Side-chain changes in a minibinder against a Chitinophaga DUF2059 protein

The target was a DUF2059 domain-containing protein from Chitinophaga. The site was a helical surface that combined hydrophobic residues with polar side chains and several positive charges.

Target sequence: MKKILFFFAFFLGVHAVQAQASKAPLQDLSGVTTSIMSKLSAKLGLTEVQQPKLTTLVTNFLTQKEQILPLQDTNPTAYTKKLASMQHGLFGAFKRILQADQYTALEALKPPANDVTNVLSKLFY

Starting binder, 63 residues: MITEEKIFEILLKDFREDKAAVISLDKNGEELIELFFPLSDNEEEAREEIRERAEKIFKKYNQ

The predicted pose of the binder on its target:
Amino acid sequence: MKKILFFFAFFLGVHAVQAQASKAPLQDLSGVTTSIMSKLSAKLGLTEVQQPKLTTLVTNFLTQKEQILPLQDTNPTAYTKKLASMQHGLFGAFKRILQADQYTALEALKPPANDVTNVLSKLFY
Amino acid sequence: MITEEKIFEILLKDFREDKAAVISLDKNGEELIELFFPLSDNEEEAREEIRERAEKIFKKYNQ
Repeated sequence: MKKILFFFAFFLGVHAVQAQASKAPLQDLSGVTTSIMSKLSAKLGLTEVQQPKLTTLVTNFLTQKEQILPLQDTNPTAYTKKLASMQHGLFGAFKRILQADQYTALEALKPPANDVTNVLSKLFY
Repeated sequence: MITEEKIFEILLKDFREDKAAVISLDKNGEELIELFFPLSDNEEEAREEIRERAEKIFKKYNQ
């Protein structure tokens, strides 16, 4: 067992071990953002103009995703709807910022749904 | 020139449509882009979140 106890997670301190990796990585949100941006920058060839814009979007998205994570257990229908809307907004904004070939490359980076080792799963799932 | 009230109206409209808001503002030729979706489903509570976020976006735009 454990607790994810920062903003919201300590309200939900009970998890199955396997579910914990997908539900509550609250201790390292800043590190996760950095890892995502390092991978996206390298894989997509982000310009100096694109990097801060994507960093803002990823930060906004992960922060808000952390806030809704508890709904995954308590109201999964609401969670799915909110996540889908947030992802639609995120990827729409990526498409505006990225060149067409960069966006195609981004879509190709989508991990398999069960890949808990790929940091990009936090954007796609 | 965008106002805080206008930002608030955009965020509120997107909330009522059940959409995450994507705000794109031009600041001296640089695009400032923000993604936001309120945590609360209750409109009265969401309006407080929306007001706070609109203020932050406006301040960032006017720095």

All structures here were predicted, and each effect on binding was computed from the modelled interface rather than measured.

The starting binder laid its second strand along the target's helices. On that strand, E31 formed salt bridges with target K53 and R96, I33 rested against target K53, L57 and I97, and L35 sat against target F61, G89 and L90. The following binder loop, including F37, P38, L39 and D41, gathered around target K82. Elsewhere, binder V22 covered target G89 and A93, binder D18 paired with target K81, and binder R53 hydrogen-bonded to target N60. Each design was made from, and compared with, the best one up to that point, called the template.

1. Under L35F, predicted affinity for the target fell sharply. The binder's leucine, on the second strand, had fitted against target F61, G89 and L90 while its backbone hydrogen-bonded to target N60 and Q64. With phenylalanine, the binder could not be placed reliably. The ring was probably too bulky or rigid for a spot where the strand lay so close to the target.

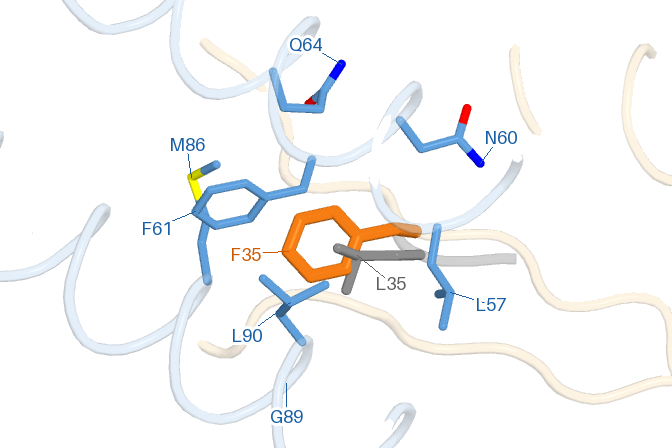
L35F, with the old binder side chain in gray, the new one in orange and target residues including F61, G89 and L90 in blue. These views use one predicted model apiece and draw its polar contacts as dashes; the text counts only contacts that most of the models share.

2. With E31A, the binder was predicted to grip the target far less well. This second-strand glutamate had lain against target K53 and formed salt bridges with both it and target R96. Alanine has neither the reach nor the charge for that, and the complex became uncertain, suggesting that the salt bridges helped anchor the strand.

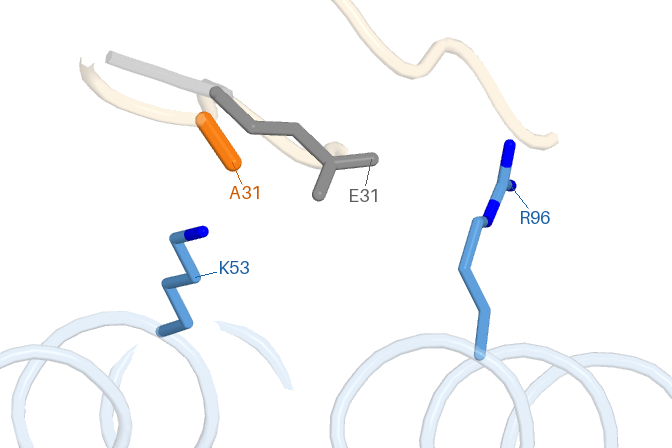
E31A laid onto the template's pose, with target K53 and R96.

3. The thing to know about E34K is that it greatly weakened the modelled interaction. Binder E34, also on the second strand, had only grazed target T56, L57 and N60, and the lysine variant had no dependable placement. Such light contacts did not explain the loss, though swapping a negative charge for a positive one may have been unfavorable near this lysine-rich site.

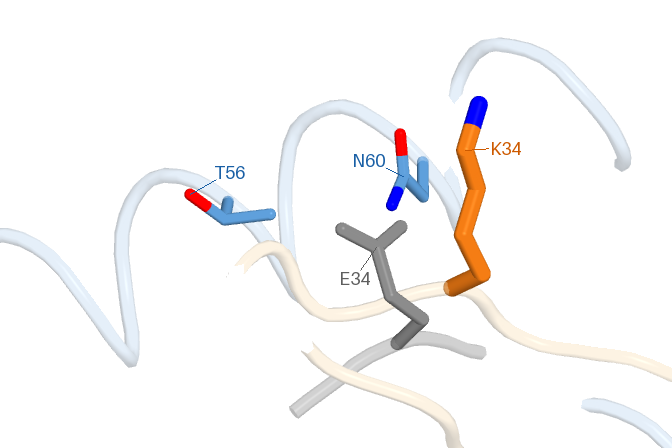
E34K beside target T56 and N60.

4. Under L35Y, computed affinity dropped steeply. The leucine's fit against target F61, G89 and L90 gave way to a complex too uncertain to interpret. Tyrosine brings the bulk of phenylalanine plus a hydroxyl that is costly to bury without a partner. Together, the two results suggested that aromatic rings did not suit this position.

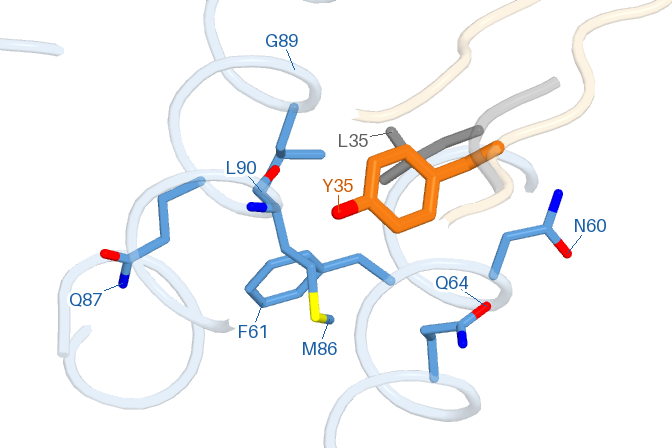
L35Y among target residues including N60, F61, M86 and L90.

5. With E31S, the binder's predicted grip was worse. Serine only brushed target K53, the salt bridges to target K53 and R96 were gone, and the binder shifted on the site. A short, neutral hydroxyl side chain apparently could not stand in for a carboxylate that reached both basic residues.

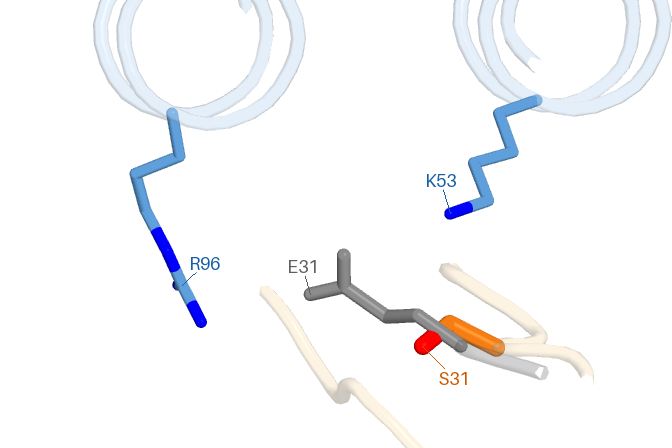
E31S with target K53 and R96.

6. The thing to know about F58L is that it strengthened the predicted interaction, and this design became the template. Neither residue at this position in the binder's second helix made lasting contact with the target, but binder L35 gained packing against target N60. The benefit was presumably indirect, perhaps because the smaller side chain let the helix and strands settle differently.

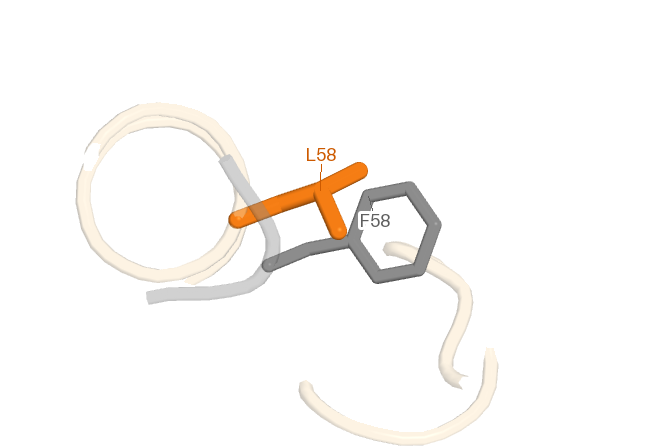
F58L on the binder, with no target residue near enough to draw.

7. Under L35M, predicted affinity went down a long way. Methionine kept the backbone hydrogen bond to target N60 and the contacts with target F61 and L90, and it reached target M86. However, it lost the backbone bond to target Q64 and the packing against target N60 and G89. Hydrophobicity alone seemed insufficient, and leucine's compact, branched shape probably seated the strand better than a flexible chain or a ring.

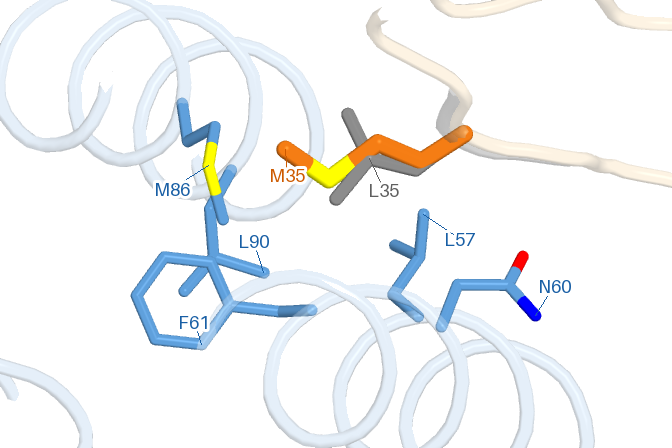
L35M, with the old binder laid onto the new pose, near target N60, F61, M86 and L90.

8. With F36L, the modelled grip was much poorer. Binder F36, on the second strand, had made only glancing contact with target Q64, yet the leucine variant could not be positioned with any certainty. Direct contacts did not account for this, although the ring may have supported the binder's own fold.

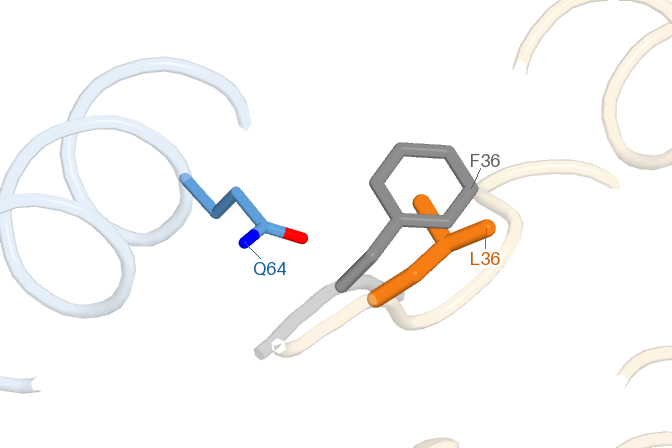
F36L next to target Q64.

9. F37Q strengthened the computed interaction and was carried forward. In the binder loop after the second strand, phenylalanine had leaned on target K82, S85 and M86. Glutamine kept the backbone hydrogen bond to target Q64 and the contact with target M86, and added a hydrogen bond to target S85. Binder A20 also gained a backbone bond to that serine. This partly polar patch seemed to suit a side chain that could both pack and hydrogen-bond.

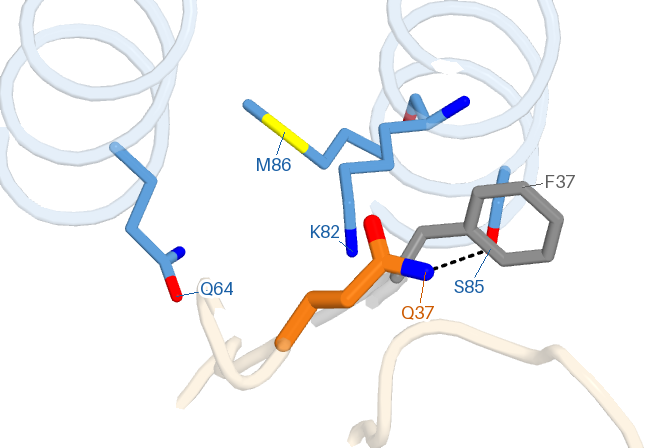
F37Q with target Q64, K82, S85 and M86.

10. Under E31Q, expected affinity fell heavily. Glutamine still lay against target K53 and hydrogen-bonded to it, but the salt bridges with target K53 and R96 were lost. Because glutamine is nearly the same size and shape as glutamate, this was the clearest sign that the negative charge mattered, in line with the alanine and serine results.

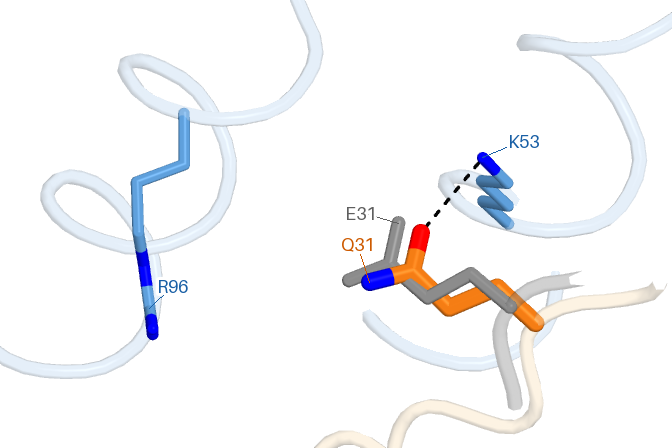
E31Q alongside target K53 and R96.

11. With I57T, the binder was predicted to hold the target far more weakly. Neither side chain at this second-helix position consistently reached the target. Even so, binder V22 lost contact with target A93 and binder I33 lost target K53 and L57, while binder L35 picked up target L57. The smaller, more polar threonine may have weakened the packing that held the strands in place.

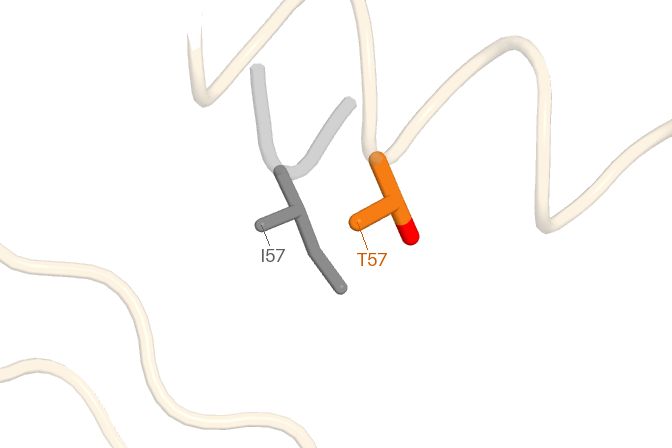
I57T on the binder, with no target residue within drawing distance.

12. The thing to know about R53I is that it severely weakened the predicted interaction. In this template, binder R53 on the second helix only skimmed target N60 and Q64, and the isoleucine variant gave no trustworthy arrangement. Those contacts explained little. A hydrophobic, beta-branched residue may have suited neither the helix nor its polar surroundings.

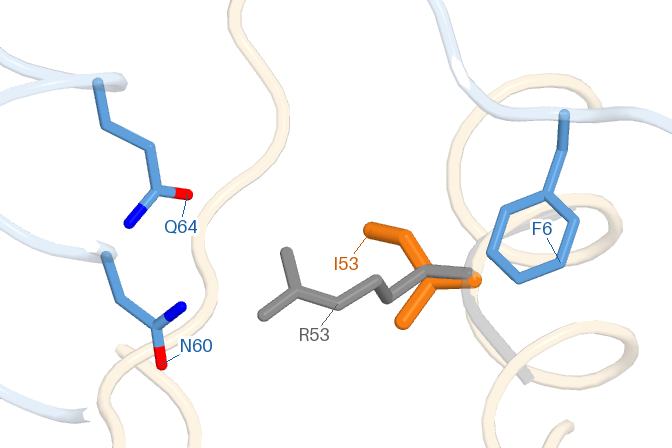
R53I laid onto the template's pose, with target F6, N60 and Q64.

13. Under Q37R, predicted affinity held roughly steady, and the template kept its glutamine. Arginine preserved the backbone bond to target Q64, the hydrogen bond to target S85 and the contact with target M86. It added packing against target S85 but put a positive charge near target K82, and the backbone bonds from binder A20 to target S85 and from binder P38 to target K82 disappeared. The position appeared to tolerate another long hydrogen-bonding residue, with gains and losses perhaps cancelling.

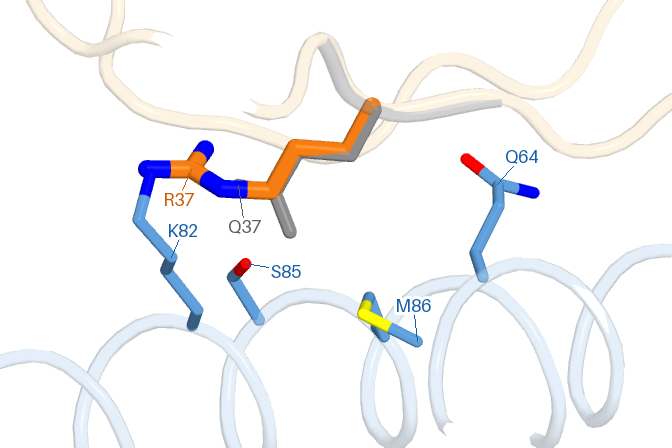
Q37R with target Q64, K82, S85 and M86.

14. With K56R, the modelled grip was about the same, and the change was not kept. Neither residue at this position in the binder's second helix had a persistent target contact. Exchanging one long, positive side chain for another presumably altered little that the target encountered.

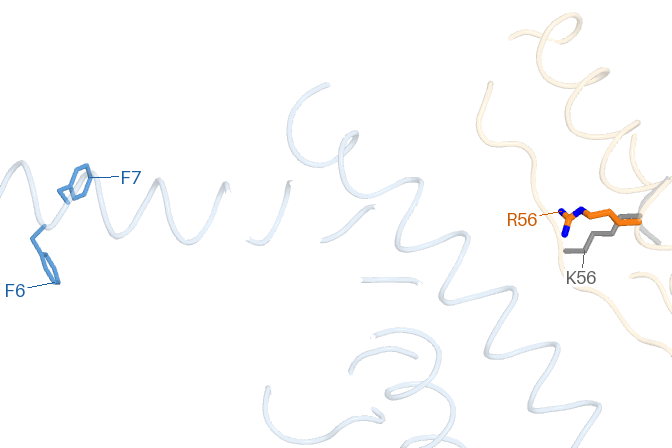
K56R with target F6 and F7.

15. R53E left the predicted interaction essentially alone, so the template stayed as it was. The binder arginine's faint contacts with target N60 and Q64 vanished, and glutamate made no lasting ones of its own. Positive charge therefore seemed dispensable here. Set beside the isoleucine result, this pointed to a preference for a long, polar side chain.

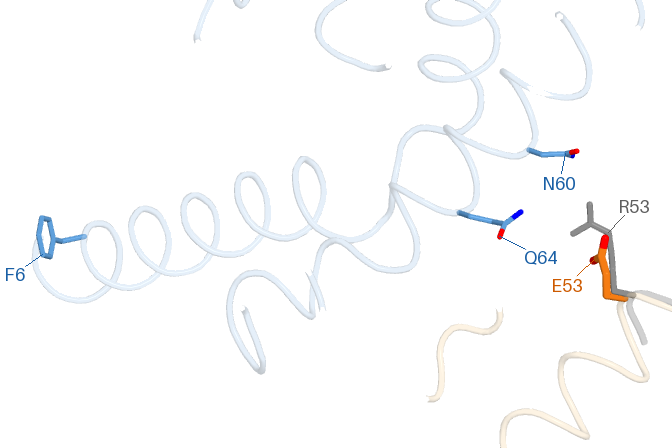
R53E near target F6, N60 and Q64.

16. Under D18F, computed affinity went down sharply. The aspartate, in a binder loop, had formed a salt bridge with target K81, whereas phenylalanine merely brushed target S85. The cost could have come from losing the charge pair, from putting a large hydrophobic ring where it had little to rest against, or from both.

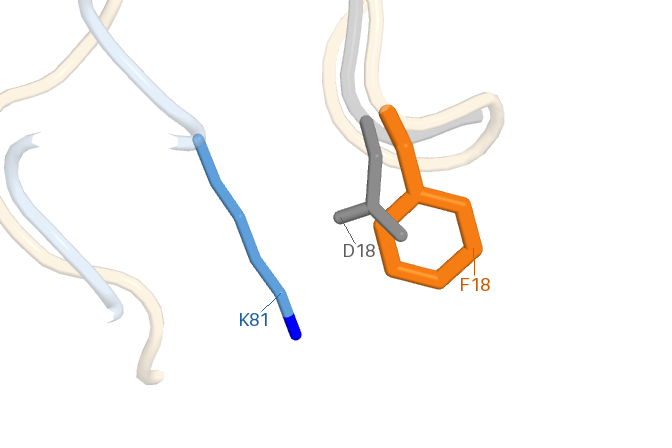
D18F beside target K81.

17. With D26E, the binder was predicted to grip the target better, and this design became the template. The position lay on the binder's first strand, where neither acid kept up any contact with the target. Glutamate carries the same charge on a side chain one methylene longer, and the contacts did not reveal why that helped.

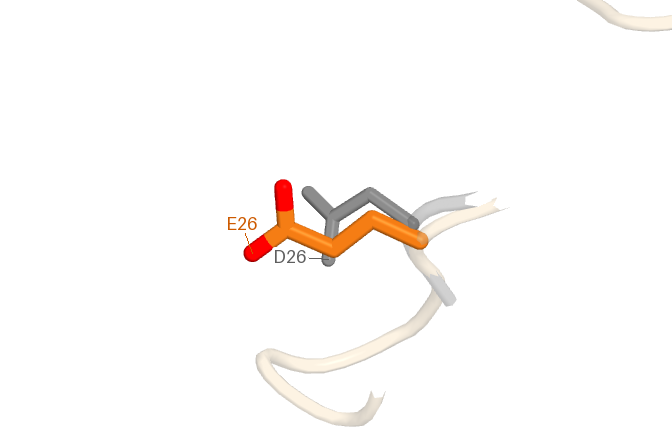
D26E on the binder, with no target residue close enough to show.

18. The thing to know about R53A is that it greatly weakened the modelled interaction. The binder lost its light contacts with target N60 and Q64, but that had also happened with glutamate at no clear cost. Alanine favors helices, so poor helix formation was an unlikely cause. A need for length and polarity fitted all the substitutions here, though the contacts did not show why.

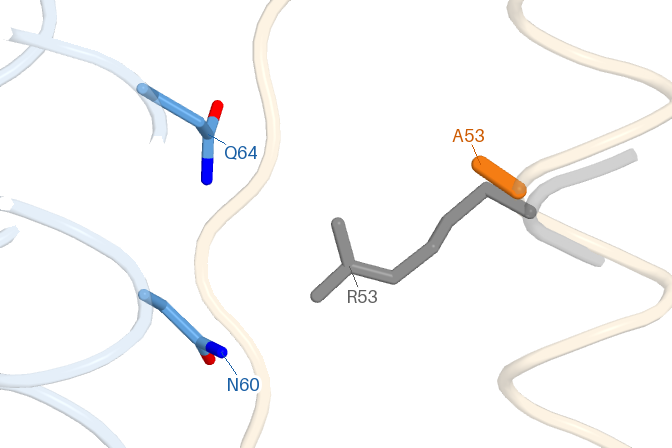
R53A with target N60 and Q64.

19. Under L11I/D18G/E30K/L39I, predicted affinity went up, and all four changes were kept. Binder positions 11, in the first helix, and 30, on the second strand, had no sustained target contact before or after. Binder D18 by now only grazed target S85, as did the glycine replacing it. In the loop after the second strand, I39 retained leucine's contact with target Q67 and its backbone bond to target K82. Elsewhere, binder F36 settled against target Q64, while binder A20 lost its backbone bond to target S85. Since the changes came together, none could be credited individually.

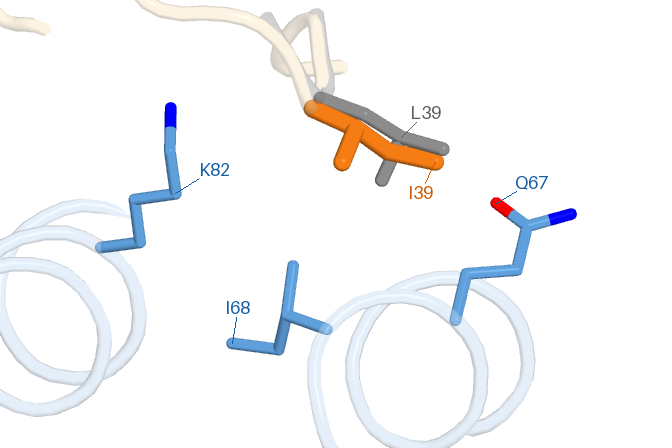
L39I with target Q67, I68 and K82.

The best design overall was design 19, which carried L11I/D18G/D26E/E30K/F37Q/L39I/F58L relative to the start. It was predicted to bind far better than the starting binder, and its interface was modelled with confidence.

Final sequence: MITEEKIFEIILKDFREGKAAVISLEKNGKELIELFQPISDNEEEAREEIRERAEKILKKYNQ

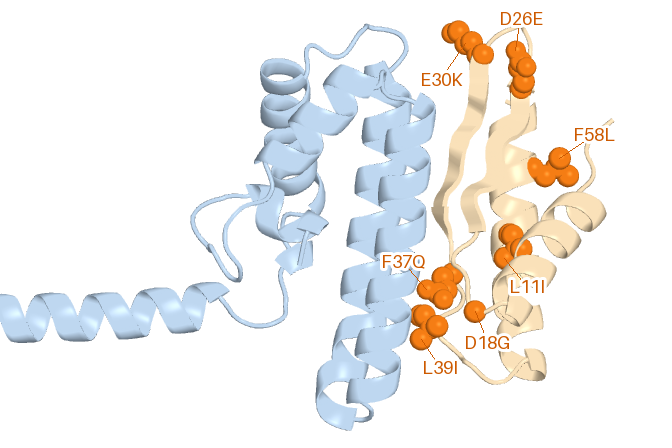
The whole final complex, with the target in pale blue, the binder in pale orange and the side chains that differ from the start as orange spheres.

For this target, the predictions favored a strand laid closely along the helices, with a charged anchor and a well-fitted hydrophobic middle. Binder position 31 did best as glutamate, paired with target K53 and R96, and every neutral replacement tried lost ground. Position 35 favored leucine against target F61, G89 and L90, with its backbone bonded to target N60. Binder F36, which ended up against target Q64, was preferred to leucine. Binder V22 and I33 supplied further hydrophobic contact, though neither was varied.

In the following binder loop, position 37 favored a long side chain able to hydrogen-bond to target S85 while lying against target M86, with glutamine and arginine about equal. Binder P38, I39 and D41 held target K82 through backbone bonds and a salt bridge. Away from the main contacts, the predictions preferred glutamate at binder position 26, a long polar residue at 53, isoleucine over threonine at 57 and leucine over phenylalanine at 58.

On the binder, they argued against removing the charge at 31, lysine at 34, aromatic rings or methionine at 35, phenylalanine at 18, and alanine or isoleucine at 53. Several large predicted losses came from residues with little or no target contact, so those positions could not be assumed free to vary.